The target was SH3 domain-binding glutamic acid-rich-like protein 3, a small tetrapod protein. Its site comprised one face of a helix, the neighbouring strands and a loop rich in basic residues. All structures and outcomes described here were computed, and none was confirmed by experiment.

Target sequence: MGMGTIRVYYTSVTGSRQVSEVKQKQAEVTRILDINKTKYELIDVSISEHLLQEMRAKAGNPNAVPPQIFNGDDYCGVRKKNLDFVFKQ

Starting minibinder, 78 residues: NPPELYLALFELGGNIIALAEIEASSRREIIELARENVEKVAKKYNPDDVRVQVIGASGEKPIDMTLKEMLEEVKKLQ

Predicted structure:
């Protein structure tokens, strides 16, 4: 059976109000995976611009912010009702 | 109530074969938002063999059933 590795792109850099929301969501994602004992890799986009651009390219969204979850090459993006995405970065 | 974050995990034989991120405010909304993934996985795998778990950050698990049962929940939405 074909399985991808679950990868969570995240940022270790904190210090602004916008980053606080990112930090909360990152904690929620990893907490859920930990509760279920799901193996995953963490990729810190703060250590290089290349990793940030890689995350955005894989998400198909040049404004994507952490966290972003992938199962192999499959994007596991947020599913919600018809909501306008407002990116306040 | 603001939406909360859930992860939908699809498991076959102890392996995660699919995962979806869902933001929802109710169990009904979780099922609505999961429909596309439920149907996609059911085309590829036998629904009796796949387990679907939806888990929130607080540890709550509003959904924990077979994919076959989940298909029935999706049908109820009409």
């Amino acid at each position: 059976m074909g399985m991808g590795t679950i990868r969570v792109y995240y940022t270790s850099v904190t210090g602004s109000r916008q980053v606080s929301e990112v930090k909360q969501k990152q904690a929620e994602v990893t907490r859920i995976l930990d509760i279920n004992k799901t193996k995953y890799e963490l990729i810190d986009v703060s250590i290089s611009e290349h990793l940030l651009q890689e995350m955005r390219a894989k998400a198909g969204n040049p404004n994507a912010v952490p966290p972003q979850i992938f199962n192999g090459d499959d994007y596991c993006g947020v599913r919600k009702k018809n909501l306008d995405f407002v990116f306040k970065q | 109530n603001p939406p909360e974050l859930y992860l939908a995990l699809f498991e076959l034989g102890g392996n995660i074969i699919a995962l979806a991120e869902i933001e929802a405010s109710s169990r009904r909304e979780i099922i609505e938002l999961a429909r596309e993934n439920v149907e996609k996985v059911a085309k590829k795998y036998n629904p009796d063999d796949v387990r679907v778990q939806v888990i929130g950050a607080s540890g709550e698990k509003p959904i924990d059933m077979t994919l076959k049962e989940m298909l029935e929940e999706v049908k109820k939405l009409q």

In the starting model, binder Leu5, Leu7, Leu9, Ile55 and Ala57 lay along the target helix between Glu28 and Asn36. The binder's second strand placed Leu19 against target Ile69 and Cys76, while its Glu21 and Glu23 formed backbone hydrogen bonds with target Arg79. Each round was compared with the baseline, the best design up to that point.

The first round made the replacement L12F, and predicted affinity was essentially unchanged. Neither leucine nor phenylalanine at this first-strand position made steady contact with the target, so the ring apparently had nothing to engage. The starting design remained the baseline.

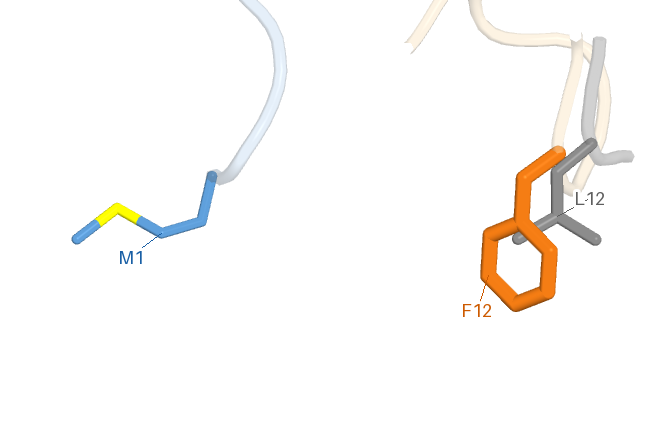
L12F near target Met1, with the old side chain in gray, the new one in orange and the target in blue. Dashes in these pictures mark polar contacts in a single prediction; the discussion ignores those that don't recur across predictions.

With L7Y/A18Y/A57Y, predicted affinity fell sharply. Binder Leu7 had rested against target Ile32 and Leu33, the loop residue Ala57 against target Glu28 and Ile32, and Ala18 had grazed target Asn71. The variant could not be placed reliably. Three tyrosines may have crowded spaces suited to smaller side chains, although their separate effects were unknown.

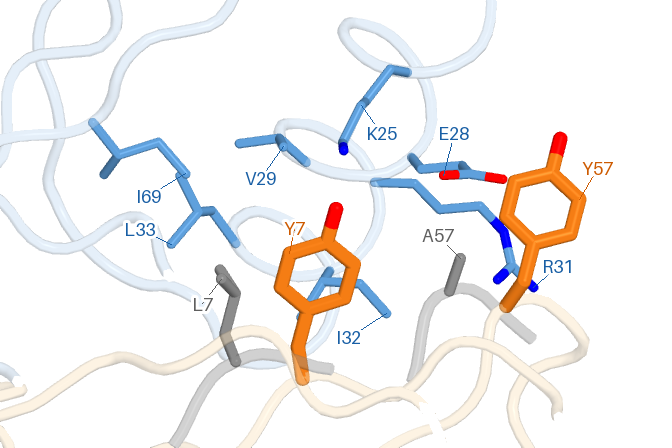
L7Y and A57Y beside target Glu28, Arg31, Ile32 and Leu33.

Round three, N15W/I16Y/E29W, lowered predicted affinity. On the binder's second strand, Asn15 had brushed target Met3 and Ile16 had met target Ile6, while Glu29 in the first helix had formed a salt bridge with target Lys81. No dependable binding arrangement emerged, leaving added bulk and the removal of the charge pair as possible causes.

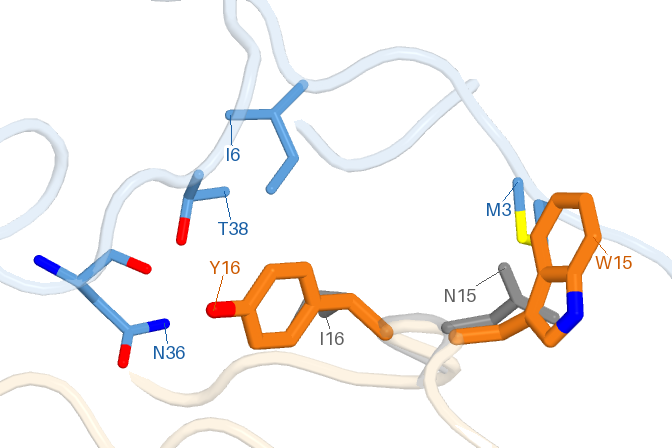
I16Y and N15W overlaid on the earlier design's pose, with target Met3, Ile6, Asn36 and Thr38.

The single replacement L5K gave a much lower predicted affinity. Binder Leu5, on the first strand, had lain against target Glu28, Val29 and Ile32, and with lysine the binder's placement became uncertain. A charge on this partly nonpolar surface, close to target Lys25, probably cost more than any attraction to target Glu28 could repay.

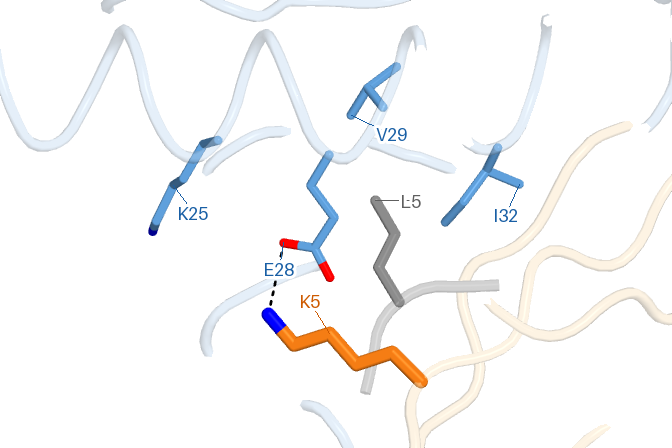
L5K among target Lys25, Glu28, Val29 and Ile32.

Round five combined L7I/E36F/I55W, and predicted affinity fell. Binder Ile7 kept target Ile32 but exchanged Leu33 for Val29, and Phe36 in the first helix leaned on target Arg79. On the third strand, Trp55 gave up target Ile32, reached Ile35 and hydrogen-bonded to Asn36. Contacts were also gained elsewhere, so the loss had no clear explanation, though poorer coverage of target Ile32 and Leu33 may have contributed.

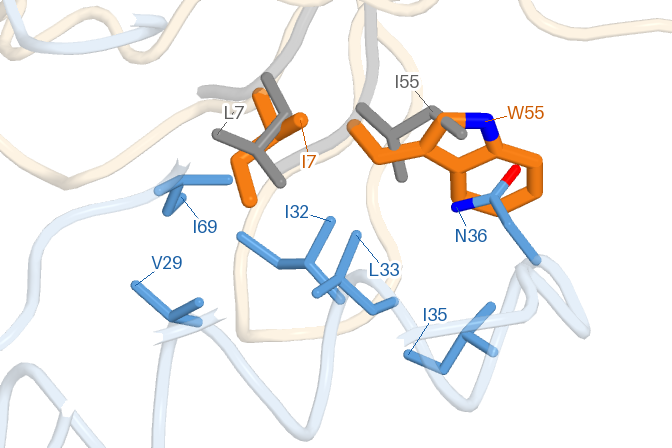
L7I and I55W with target Val29, Ile32, Leu33, Ile35 and Asn36.

For I55V alone, predicted affinity held steady. Binder Val55 touched target Ile32 and Asn36 just as isoleucine had, suggesting that the extra carbon mattered little. The replacement was not retained.

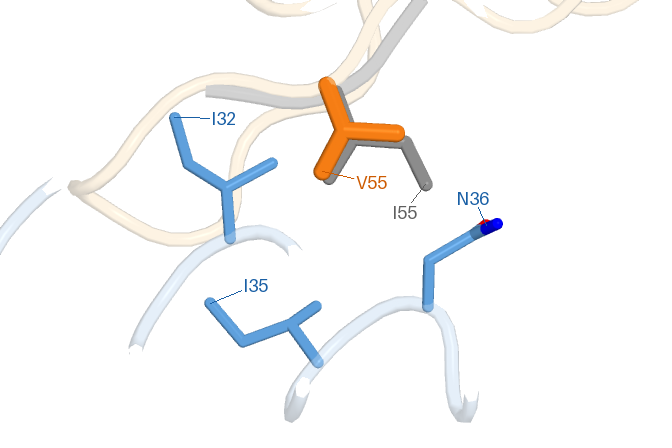
I55V next to target Ile32, Ile35 and Asn36.

In round seven, L9F raised predicted affinity substantially. Binder Leu9 had reached only target Asn36, whereas Phe9 extended from the first strand to target Ile32 and Leu33 as well. The broad aromatic ring probably filled space at the end of the helix that leucine had left open. The second strand also gained contacts: binder Ile16 met target Thr38, Leu19 met target Ile6, and Glu21 formed a backbone hydrogen bond with target Cys76. This design became the baseline.

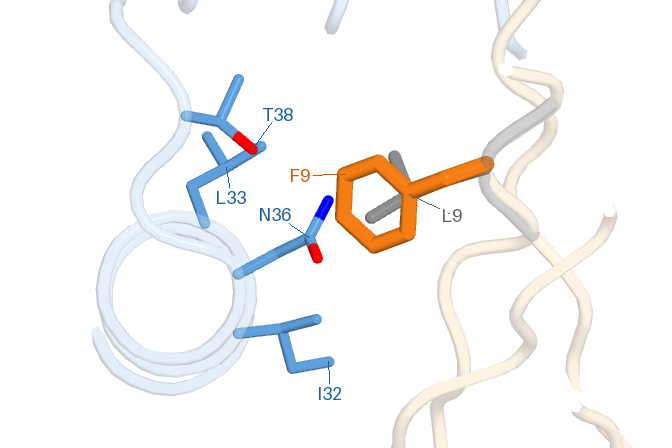
L9F with target Ile32, Leu33, Asn36 and Thr38.

Next came F9L/E23W/G56Y, for which predicted affinity was far lower. Binder Leu9 again reached only target Asn36. Binder Trp23 lay against target Lys25, but lacked the glutamate's salt bridge to it, its contacts with target Val78 and Lys80, and its backbone bond to target Arg79. In the binder loop, Tyr56 merely skimmed target Ile32. Undoing L9F plausibly explained part of the fall, with the loosened second strand perhaps adding to it.

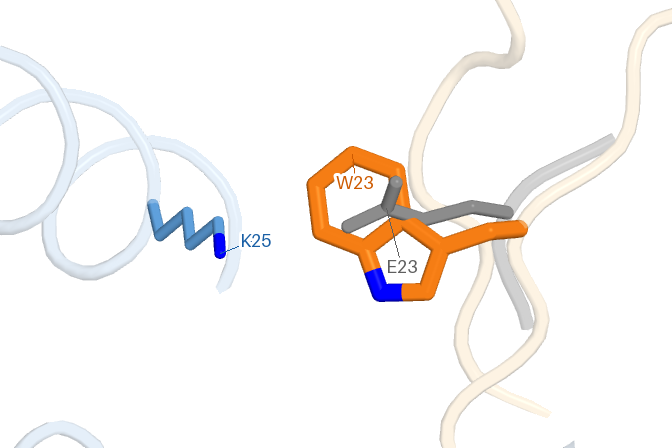
E23W beside target Lys25, with the old binder superimposed on the new pose.

Round nine introduced L19Q, and predicted affinity dropped steeply. Binder Leu19 had nestled against target Ile6 and Cys76, and the glutamine variant had no reliable placement. Since the two side chains are similar in size, the likely problem was a polar amide in a hydrophobic patch.

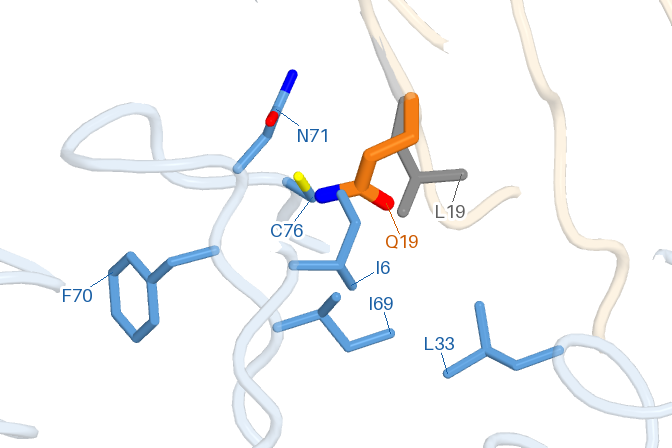
L19Q overlaid on the earlier design's pose, among target Ile6, Leu33, Ile69 and Cys76.

The combination E11T/L19A/L33E also left predicted affinity much lower. Binder Thr11 lost the glutamate's hydrogen bond to target Asn36, and Ala19 no longer reached target Ile6 or Cys76. In the binder's first helix, Glu33 lost the leucine's contacts with target Arg79 and Lys80, and the binder as a whole shifted. The result agreed with a need for hydrophobic bulk at position 19, without isolating it.

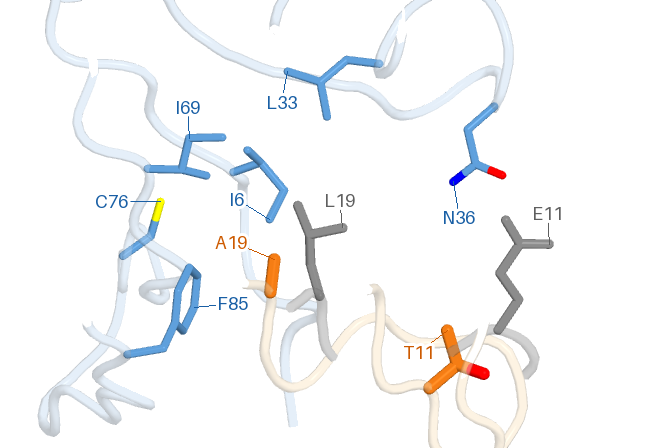
L19A and E11T with target Ile6, Asn36, Cys76 and Phe85.

Under F9V/A20V/L33E, predicted affinity fell. Binder Val9 kept only a glancing contact with target Asn36, and Val20, like the alanine before it, scarcely met target Cys76. Binder Glu33 again found no steady partner, despite the basic target loop nearby. Losing the ring at position 9 was a plausible contributor, but the replacements were not separated.

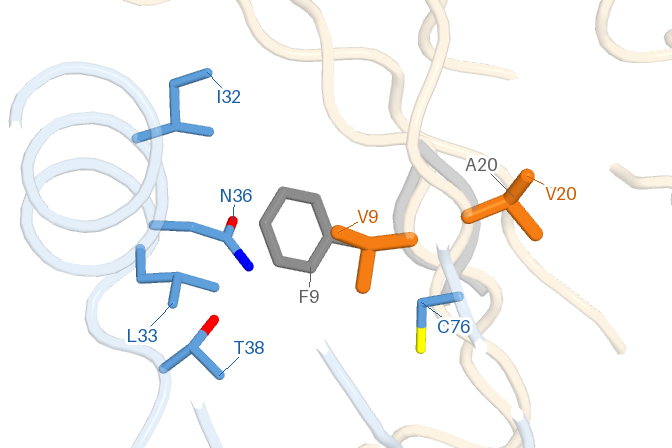
F9V and A20V with target Ile32, Leu33, Asn36 and Cys76.

Round twelve, I16V, made no appreciable difference to predicted affinity. Binder Ile16 had rested on target Thr38, whereas valine only brushed it and neighbours such as Ile6. A new backbone hydrogen bond from binder Ile17 to target Asn71 may have offset the looser fit. The baseline kept isoleucine.

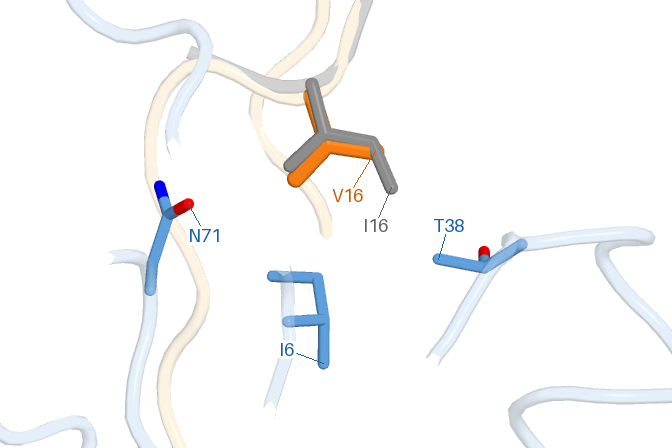
I16V near target Ile6, Thr38 and Asn71.

At the adjacent position, I17S left predicted affinity about level and was not carried forward. Both residues made only marginal contact with target Asn71, which probably explained why this second-strand position accepted a small polar side chain.

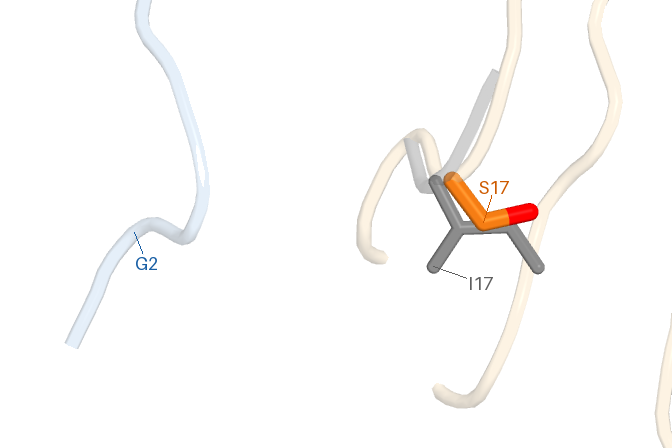
I17S shown with target Gly2.

With F9Y, predicted affinity stayed close to that of the baseline. Binder Tyr9 kept target Asn36 and exchanged target Ile32 and Leu33 for Thr38, to which it hydrogen-bonded. Other contacts disappeared, including the bond from binder Glu11 to target Asn36. The gains and losses apparently balanced, suggesting that either aromatic ring could occupy this space. Phe9 was retained.

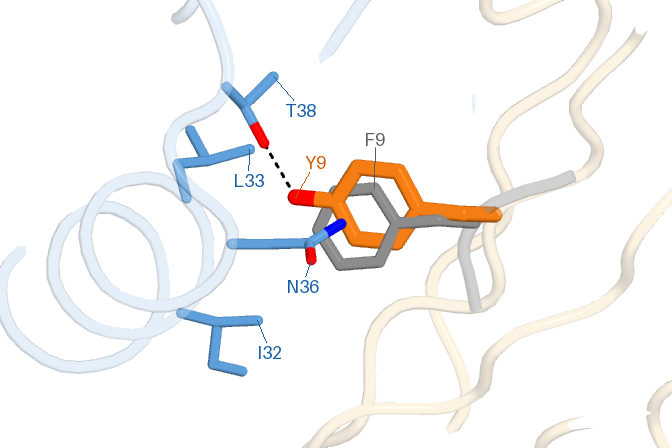
F9Y with target Ile32, Leu33, Asn36 and Thr38.

Round fifteen tested E21R/E23D/E29Q, and predicted affinity fell by a wide margin. Binder Glu21 and Glu23 had both formed salt bridges with target Lys25 and backbone bonds with the target loop, while Glu29 had paired with target Lys81. The variant sat differently, with Arg21 grazing target Asn82 and Leu83, and Asp23 and Gln29 lacking steady contacts. Reversing one charge, shortening a second acid and neutralising a third probably spoiled the match to this basic surface.

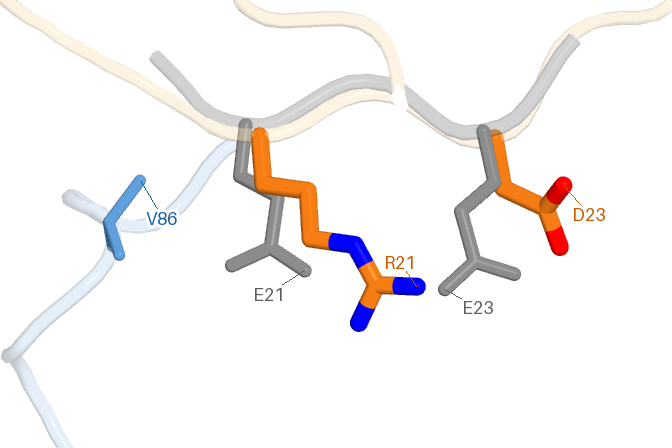
E21R and E23D with target Val86, the old binder superimposed on the new pose.

Round sixteen tested I16L/A18N/G56R, and predicted affinity rose. Binder Leu16 lay against target Ile6 instead of Thr38, Asn18 had no steady contact, and Arg56 only skimmed target Ile32 and Ile35. Binder Ala57 gained packing against target Arg31, but both it and Leu5 lost target Ile32, and Glu29 lost its salt bridge to target Lys81. Leucine may have suited the hydrophobic patch better, yet these mixed changes did not clearly explain the rise. All three replacements were carried forward together.

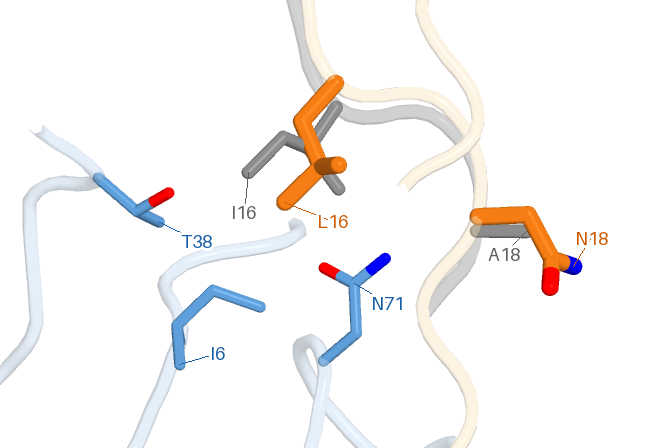
I16L and A18N near target Ile6, Thr38 and Asn71.

The best design overall carried L9F/I16L/A18N/G56R. Its predicted affinity was far higher than that of the starting design, and its interface was modelled with confidence.

Final sequence: NPPELYLAFFELGGNLINLAEIEASSRREIIELARENVEKVAKKYNPDDVRVQVIRASGEKPIDMTLKEMLEEVKKLQ

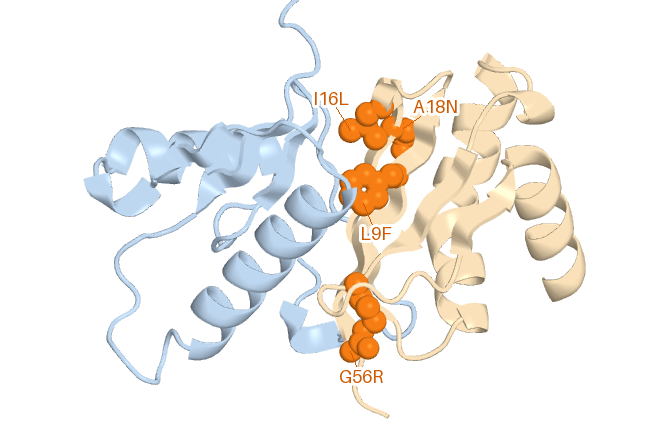
The whole final complex, with the target in pale blue, the binder in pale orange and the side chains that differ from the start as orange spheres.

Taken together, the predictions favoured hydrophobic coverage of the target's helix and adjoining strands. The clearest gain came from an aromatic ring at binder position 9, near target Ile32, Leu33 and Asn36, with phenylalanine and tyrosine serving about equally. Leucine was strongly preferred to lysine at binder position 5, and to glutamine at position 19, opposite target Ile6 and Cys76. Binder Leu7 and a branched aliphatic residue at position 55 completed this surface. Positions 12 and 17 tolerated the replacements tried, while Leu16, Asn18 and Arg56 were supported only as a set.

Toward the target's lysines and basic loop, the predictions favoured keeping binder glutamates at 21, 23 and 29, leucine at 33, and the backbone pairing of the second strand, although this evidence came from combined replacements. They argued against putting charge or polarity at binder positions 5 and 19, giving up the ring at 9, disrupting the acidic group, or adding several bulky aromatics to the interface at once.